# Side-chain substitutions in a nanobody against a Bacillaceae HAD family hydrolase

The site on this HAD family hydrolase from Bacillaceae poses a problem of mixed chemistry. Its helices and loops set carboxylates and lysines among histidines, tryptophans and phenylalanines, so a binder must cover nonpolar surface while leaving charged groups either solvated or paired. The binder here is a nanobody (VHH).

Target sequence: MIKAIIFDFDGTIVDTETLWFKVFKEVLETEYSFNLQLEEFAKCIGTTDDVLYDYIDRHAGIPVDREGTKAKVHEKFHQLKDILVLREGIKELIYDMSERGLLLGVASSSARDWVEDYLEKFGIRKYFRSIKTKEDVEKVKPDPALYIKALEALKVKPDEAIAIEDSINGSIAALEAGVKCVVVPNDVTEFMTFHEKAYRYKMFSELPLDELL

Starting nanobody sequence: QVQLQESGGGLVQPGGSLRLSCAASGFTFSKTIMYWVRQAPEKGLEWVSTIASNGSKTYYKDSVKGRFTVSRDNAKNTLYLQMNSLKPEDAAQYYCAKLEDDKNQFFSHYEGDSYRGQGTQVTVSS

Modelled complex:
């Protein structure tokens, strides 16, 4: 019997991956006249950024200043982060699961301030009993510690919880914690091949809640 | 253990100047991108300025460009923010932060804010 839902934050509740792509695309076009393709960007997710920079070095007409590019994309991301919105269907899903009496948690590799600020901004903080972030663990995803800490705080067993994720690293973390993982990829992570034990759906509105719960 | 300690805040009149300092330890400062953020009462954290690890490139929020100058002394492991022509809207708690270097993830999550100091208060009174 499922008693809890544990949500990933970045890429799942808010679409941070699409903003990172937009920022990288704009910076690379402006600084290097390089047209970054979404599919190529998506191949770098879950790896180091050296994979992307090696690709750009082979195909750009001038050498890429990796540190300068990192600083510029960080600046641009912070200038644009206020345009972040909830992913389509997530607010309705959170509300529906809360109305069903499920305990809701967040397990995020990001900083607490980041997660808390956006949950408050979107008026959904009140639905979550537990927020676990990178400050709560020694290793973030794909290490299962974030999910283990969330289970402990919610006082549920792994087989009593479902994880909602968008990424390979997140799905690995959930599965290694013994938690059933539902993956709803975003525009960036849809190019990934997920673990065969993960249950993949195209949209939050398509989740078969009566079967999952 | 990463430690960041801001200083140099205070009370200044509009049009005045302050120089903030941030003493850093517990990481290789000379290889780390640093930035300043600020927080006014009842507002979220606002990015102010970023500086490359060797100091060669600097970036500023539009509202402070031309008035603020970020710099660093890698021999002293110290980050600076020179604030000129201060306005009442600049009043805030100012924090220095280091950019998180996550070797296993590609800018897929928010970085930096878990590694900032306690801040230093800047007050601009008319």
């Amino acid at each position: 019997m499922i008693k809890a839902i544990i949500f990933d934050f970045d890429g799942t509740i808010v679409d941070t991956e699409t903003l990172w792509f937009k920022v990288f695309k704009e910076v690379l076009e402006t600084e290097y006249s390089f047209n970054l393709q979404l599919e190529e960007f998506a191949k770098c997710i879950g790896t180091t950024d050296d994979v992307l920079y090696d690709y750009i070095d082979r195909h750009a007409g001038i050498p890429v200043d990796r540190e300068g590019t990192k600083a510029k994309v960080h600046e641009k991301f912070h200038q644009l982060k206020d345009i972040l919105v909830l992913r389509e269907g997530i607010k309705e899903l959170i509300y529906d699961m809360s109305e069903r009496g499920l305990l809701l948690g967040v397990a995020s590799s990001s900083a607490r301030d980041w997660v808390e600020d956006y949950l408050e901004k979107f008026g959904i903080r009140k639905y979550f009993r537990s927020i676990k972030t990178k400050e709560d663990v020694e290793k973030v995803k794909p290490d299962p510690a974030l999910y283990i800490k969330a289970l402990e705080a919610l006082k549920v067993k792994p087989d009593e919880a479902i994880a909602i994720e968008d990424s390979i690293n997140g799905s690995i973390a959930a599965l290694e914690a013994g938690v059933k993982c539902v993956v709803v990829p975003n525009d960036v992570t849809e190019f990934m091949t997920f673990h065969e034990k993960a249950y993949r759906y195209k949209m939050f509105s398509e989740l078969p809640l009566d079967e999952l719960l | 253990q990463v430690q960041l300690q801001e200083s140099g805040g205070g009370l200044v009149q509009p049009g005045g100047s302050l120089r903030l300092s941030c003493a850093a330890s517990g990481f290789t400062f000379s290889k780390t991108i640093m930035y300043w953020v600020r927080q006014a009462p009842e507002k979220g954290l606002e990015w102010v300025s970023t500086i490359a690890s060797n100091g060669s490139k600097t970036y500023y929020k539009d509202s402070v460009k031309g008035r603020f100058t970020v710099s660093r002394d890698n021999a002293k492991n110290t980050l600076y923010l020179q604030m000129n022509s201060l306005k009442p809207e600049d009043a805030a708690q100012y924090y220095c932060a280091k950019l998180e270097d996550d070797k296993n993830q590609f800018f897929s999550h928010y970085e930096g804010d878990s590694y900032r100091g306690q801040g230093t208060q800047v007050t601009v009174s008319s």

Residues are numbered sequentially along each chain, without an antibody numbering scheme. Every complex described is a computed model, and every binding outcome is a prediction from such models rather than a measurement. Each trial makes a substitution in the reference, the best design so far, which is initially the starting nanobody.

## Trial 1: Y35R

Binder Tyr35, in CDR1, lies against His74 in a target helix. With arginine in its place, the nanobody is predicted to bind far worse. The variant has no reliable pose, so its contacts are unknown. A flexible, charged chain is probably a poor replacement for an aromatic ring beside the imidazole.

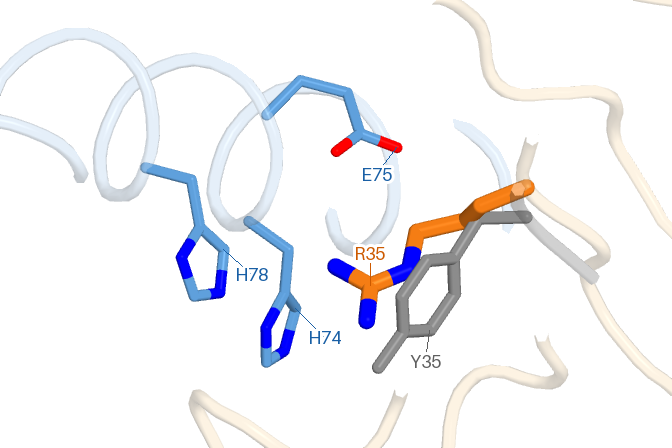
Y35R is shown with the old side chain in gray, the new one in orange, and target His74, Glu75 and His78 in blue. Only one of the repeated predictions is pictured each time, with dashes for its possible hydrogen bonds; the discussion ignores those that don't recur across predictions.

## Trial 2: Y35E

Glutamate now replaces the same tyrosine next to target His74. The predicted effect is negative, and the complex cannot be modeled with confidence. Since both charges do worse than tyrosine, the likely common cost is the loss of neutral, aromatic packing.

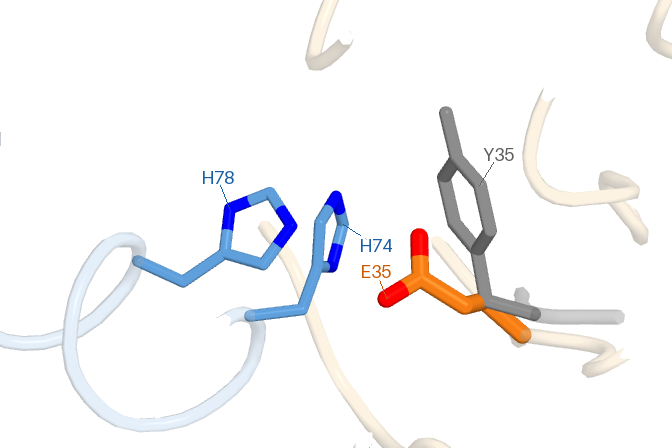
Y35E is shown beside target His74 and His78.

## Trial 3: I33E

Binder Ile33, also in CDR1, rests against target Glu67, Lys70 and Ala71. Changing it to glutamate is predicted to weaken binding greatly. No dependable pose emerges, but the substitution plausibly removes a nonpolar fit against the helix and brings a negative charge close to that of Glu67.

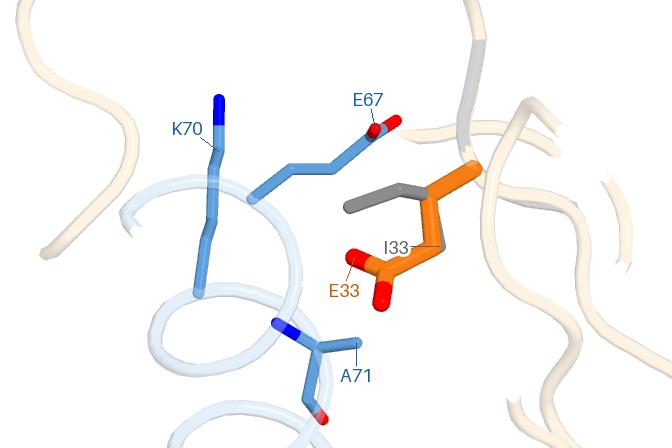
The I33E variant is laid onto the earlier design's pose, with target Glu67, Lys70 and Ala71.

## Trial 4: L99T

Threonine replaces binder Leu99, a CDR3 residue in contact with target His74. The substitution is predicted to be harmful, and it leaves the binder's placement uncertain. Being shorter and more polar, threonine may fail to cover the histidine as leucine does.

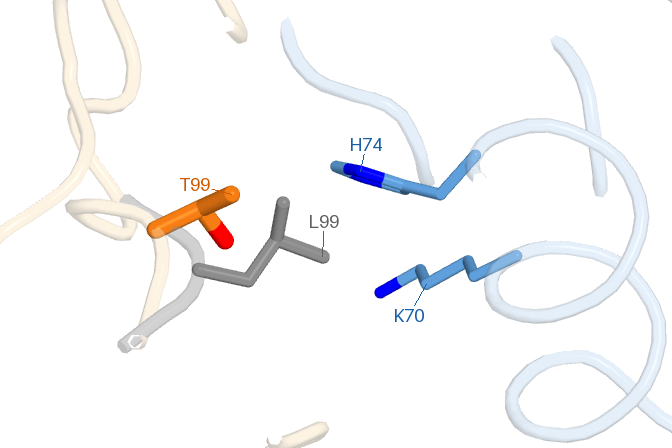
L99T is shown near target Lys70 and His74.

## Trial 5: S114Y

Binder Ser114, in CDR3, only grazes target Lys134. The tyrosine variant is predicted to bind much worse and gives no trustworthy pose. So slight an original contact does not explain so large a loss, although the ring may be too bulky for this part of the loop.

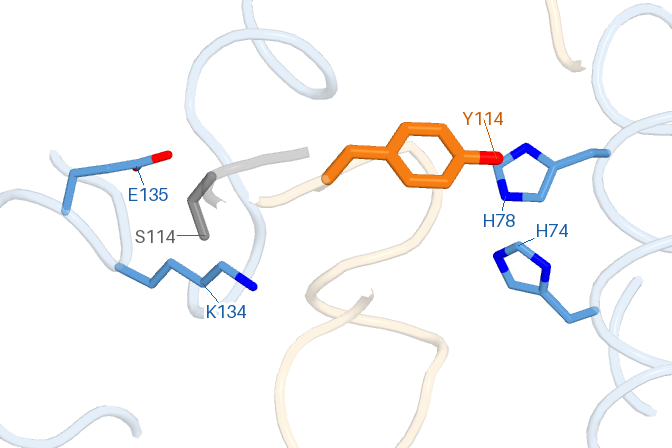
The S114Y variant is laid onto the earlier design's pose, with target His74, His78, Lys134 and Glu135.

## Trial 6: I33W

Tryptophan takes the place of binder Ile33 over target Glu67, Lys70 and Ala71. The predicted effect is strongly negative, and no new contacts can be assigned reliably. Together with I33E, this suggests that the position needs a side chain that is compact as well as nonpolar.

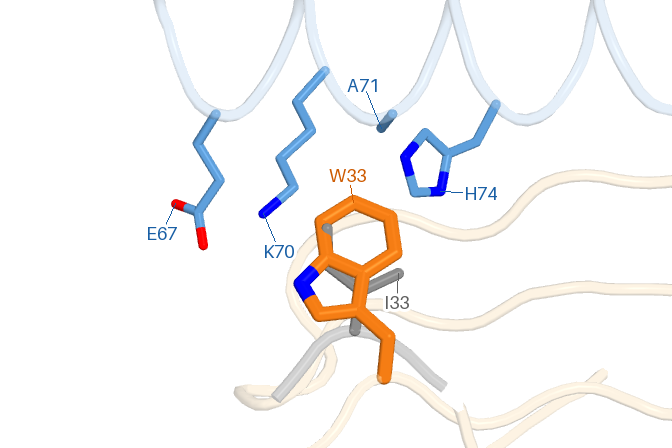
I33W is shown with target Glu67, Lys70, Ala71 and His74.

## Trial 7: L99E

Binder Leu99, against target His74, is changed to glutamate. This is predicted to weaken binding, and the bound arrangement is again unresolved. Glutamate has more reach than threonine, so the shortcoming they share is more likely polarity and the loss of leucine's hydrocarbon surface than length alone.

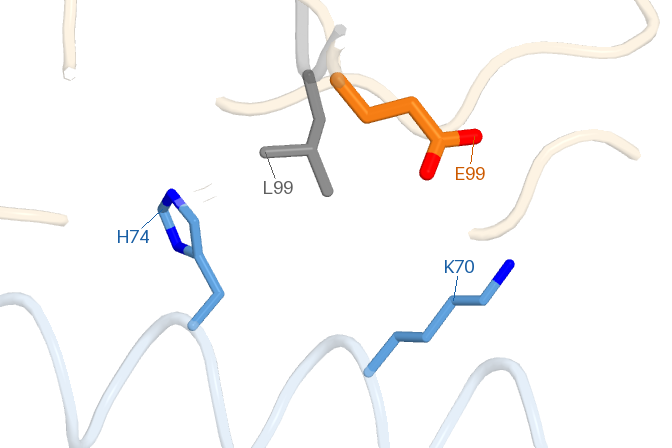
L99E is shown near target Lys70 and His74.

## Trial 8: S53T

Binder Ser53, in CDR2, hydrogen-bonds to target Glu67 through both its backbone and its side chain. With threonine here, the design is predicted to bind worse, and its pose is uncertain. The hydroxyl is retained, so the added methyl group may disturb the geometry that these hydrogen bonds require.

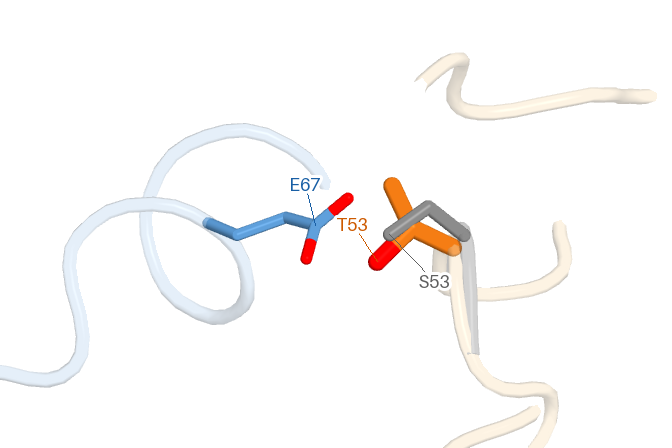
The S53T variant is laid onto the earlier design's pose, beside target Glu67.

## Trial 9: E111G

Glycine replaces binder Glu111, a CDR3 residue with no persistent target contact. The variant is predicted to bind better and becomes the reference.

Gly111 itself only brushes target Trp20 and Trp114, but packing appears elsewhere: binder Lys57 meets target Gly68, binder Gln105 meets target Val140, and binder Tyr110 meets target Trp20. Glycine may let the loop settle more closely, or the benefit may come from removing an unpaired charge near aromatic surface.

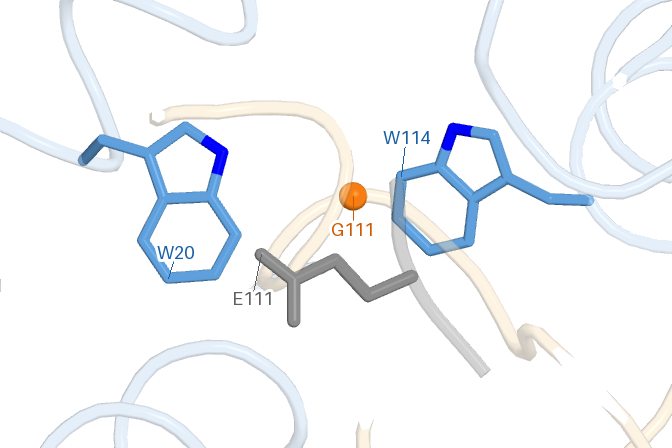
E111G is shown with the old binder laid onto the new pose, near target Trp20 and Trp114.

## Trial 10: T50D

In the E111G reference, binder Thr50 of CDR2 touches target Ala71 and hydrogen-bonds to target His74. Aspartate at this position is predicted to be harmful.

Asp50 keeps a hydrogen bond to His74 and lies against it, but gives up Ala71. Binder Ala52 gains packing with target Glu67, while the contacts with target Gly68 and Val140 disappear. The cost of partly burying a carboxylate may outweigh what is gained.

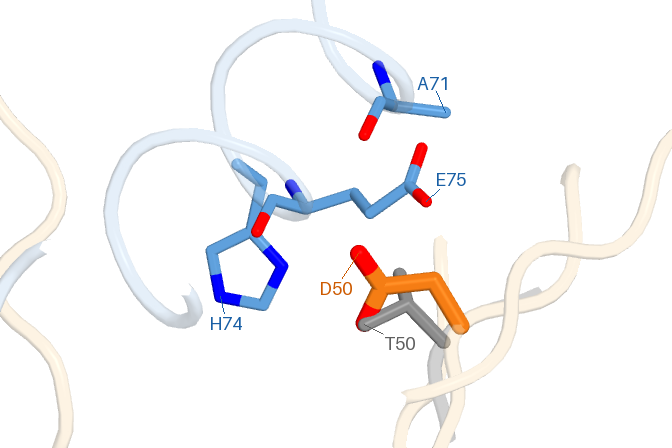
T50D is shown with target Ala71, His74 and Glu75.

## Trial 11: Q105E

Binder Gln105, in CDR3, lies along target Val140 and Lys141 and hydrogen-bonds to the latter's backbone. Conversion to glutamate is predicted to be harmless, with no clear gain, so the reference stands.

Glu105 makes only a glancing contact with target Asn169. Binder Phe107 trades target Glu17 for Phe24, and binder His109 reaches target Ser110. Binder Lys57 loses target Gly68, and binder Tyr110 loses its hydrogen bond to target Asp49. These shifts may roughly cancel.

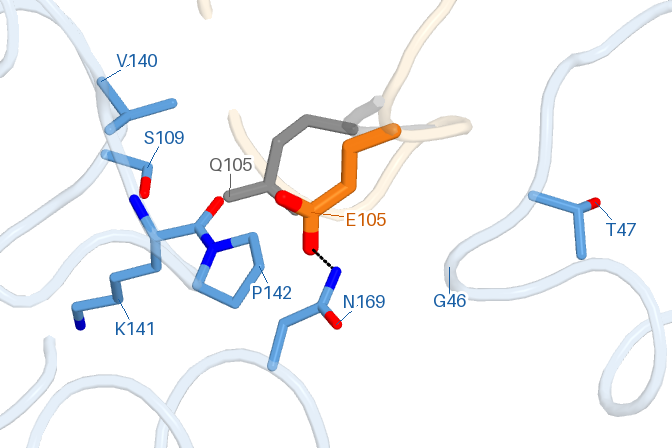
Q105E is shown among target residues including Val140, Lys141 and Asn169.

## Trial 12: E100Y

Tyrosine replaces binder Glu100, a CDR3 residue in marginal contact with target Lys134. The predicted effect is negative. Tyr100 finds no steady partner, and packing elsewhere with target Gly68, Val140 and Trp20 is lost. The glutamate may contribute by attracting the lysine or by supporting the loop's shape.

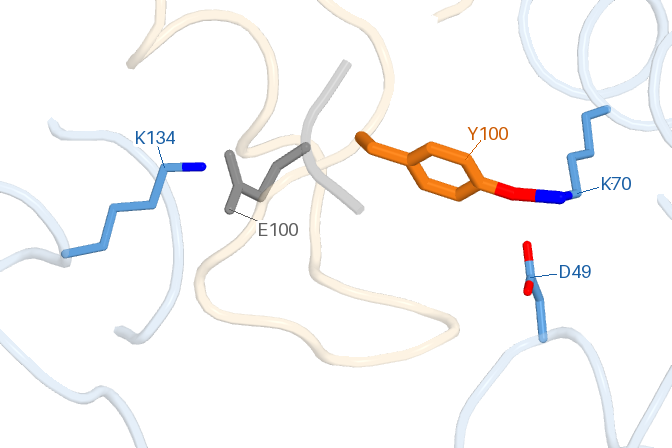
E100Y is shown with target Asp49, Lys70 and Lys134.

## Trial 13: Y110R

Binder Tyr110, in CDR3, sits against target Trp20, Lys70 and Val73 and hydrogen-bonds to target Asp49. The arginine variant is predicted to bind about as well and is not carried forward. Arg110 only skims target Asp10, Thr16, Trp20 and Ser110. The contacts do not explain why losing the tyrosine costs so little.

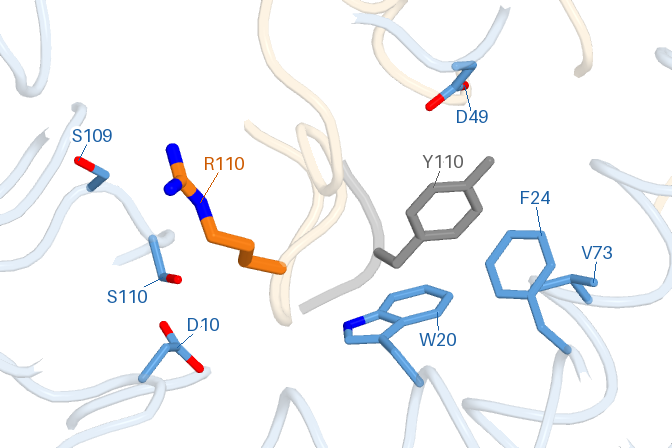
Y110R is shown among target residues including Asp10, Trp20, Asp49 and Val73.

## Trial 14: Q105R

Arginine replaces binder Gln105 beside target Val140 and Lys141. The predicted effect is neutral, and glutamine stays.

Arg105 forms a salt bridge with target Glu17 and rests against target Ser109. Possibly offsetting this, binder Lys57 leaves target Gly68, and binder Tyr110 and Ser114 lose their hydrogen bonds to target Asp49 and Lys134, respectively. A new salt bridge need not improve the interface as a whole.

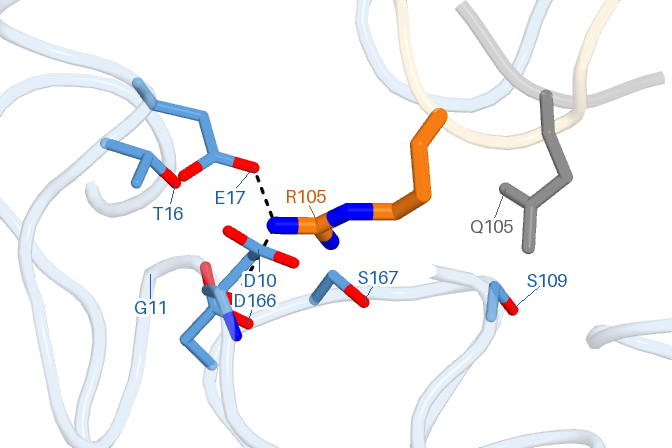
Q105R is shown among target residues including Asp10, Glu17 and Ser109.

## Trial 15: A52I

Binder Ala52, in CDR2, just reaches target Glu67. Isoleucine here is predicted to strengthen binding, making A52I/E111G the reference.

Ile52 packs against Glu67, probably because its larger side chain can cover the glutamate's methylene groups. That gain appears to outweigh the packing lost by binder Thr50, Lys57 and Tyr59 with target Ala71, Gly68 and Glu75, respectively.

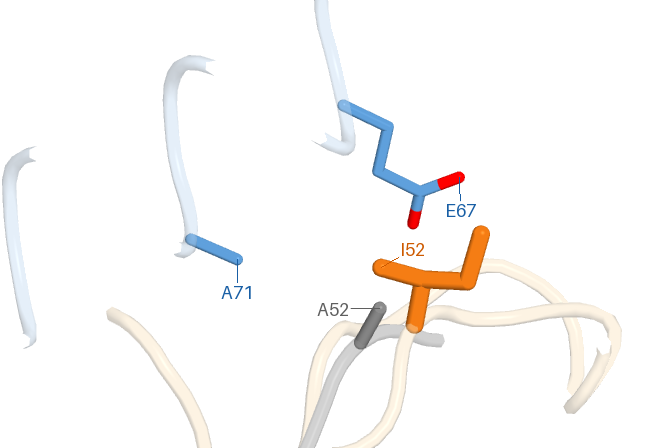
A52I is shown beside target Glu67 and Ala71.

## Trial 16: Q105N

In this reference, binder Gln105 has only faint contacts with target Thr47, Lys141 and Asn169. Shortening it to asparagine is predicted to leave binding about the same, and the reference is kept. Asn105 lightly touches target Ser109. With acidic, basic and neutral replacements all tolerated, this position seems to depend on no particular contact.

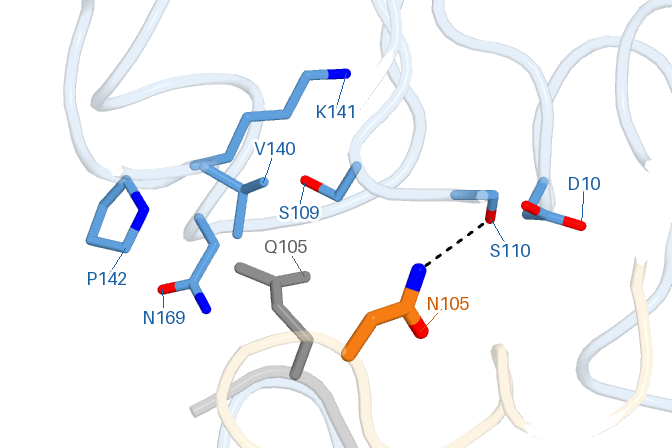
Q105N is shown among target residues including Ser109, Lys141 and Asn169.

## Trial 17: D113F

Phenylalanine replaces binder Asp113, a CDR3 residue that grazes the target's identically numbered Asp113. The variant is predicted to bind far better and becomes the reference.

Phe113 lies against target His74 and His78, and its backbone hydrogen-bonds to target Asp113. In the binder framework, Leu45 gains packing with target Asp113 and a backbone hydrogen bond to target Asp117, while binder Trp47 meets target Gln79. Binder Leu99 loses its contact with target His74, and binder Glu100 loses a salt bridge to target Lys134. The substitution likely relieves repulsion between carboxylates while giving the histidines an aromatic partner.

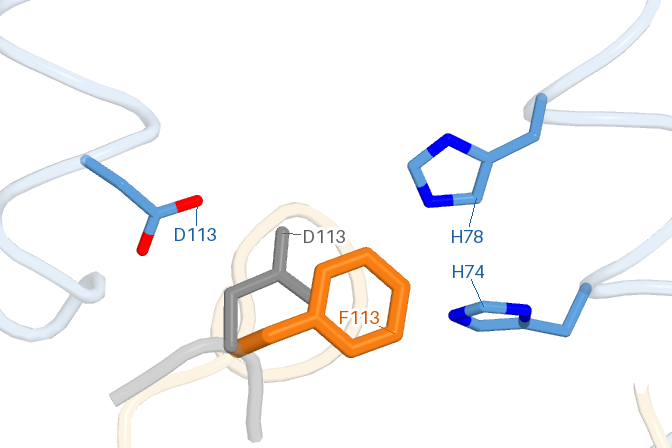
D113F is shown with target His74, His78 and Asp113.

## The resulting design and what the target favors

The best design overall is A52I/E111G/D113F, which is predicted to bind far better than the starting nanobody and has a confidently modeled interface.

Final nanobody sequence: QVQLQESGGGLVQPGGSLRLSCAASGFTFSKTIMYWVRQAPEKGLEWVSTIISNGSKTYYKDSVKGRFTVSRDNAKNTLYLQMNSLKPEDAAQYYCAKLEDDKNQFFSHYGGFSYRGQGTQVTVSS

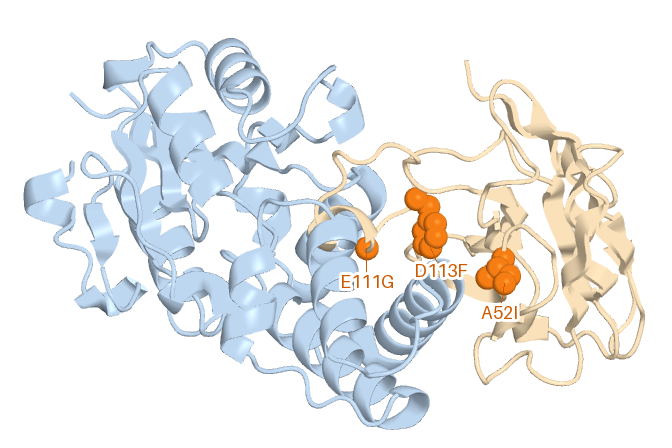
The whole final complex is shown with the target in pale blue, the binder in pale orange, and the side chains that differ from the start as orange spheres.

The predictions favor uncharged, well-fitted side chains along the target's helical surface from Glu67 to Gln79. Aromatic rings at binder positions 35 and 113 suit target His74, with the latter also covering His78. Around target Glu67, the preferred binder residues are isoleucine at 33 and 52 and a small hydrogen-bonding serine at 53. Binder Thr50, Leu99 and Glu100 fare better than the replacements tried, although their contacts shift in later models.

In CDR3, the predictions favor glycine at 111, whose backbone hydrogen-bonds to target His78 in the final model, and serine at 114, which hydrogen-bonds to target Glu135. Binder position 105 accepts varied polar residues, and 110 accepts arginine as well as tyrosine. Other modeled contacts are untested by substitution, including binder Phe107 in a largely hydrophobic patch around target Phe24, Phe41 and Leu52, binder Trp47 and Tyr59 along the helix, and salt bridges from binder Lys57 and Arg116 to target Asp65 and Asp113, respectively.

The predictions disfavor a carboxylate at binder position 33, 50, 99 or 113, either charge at 35, threonine at 53 or 99, and a bulky ring at 33, 100 or 114. Added hydrophobic bulk is expected to help where a nearby target surface can accommodate it, as at 52 and 113.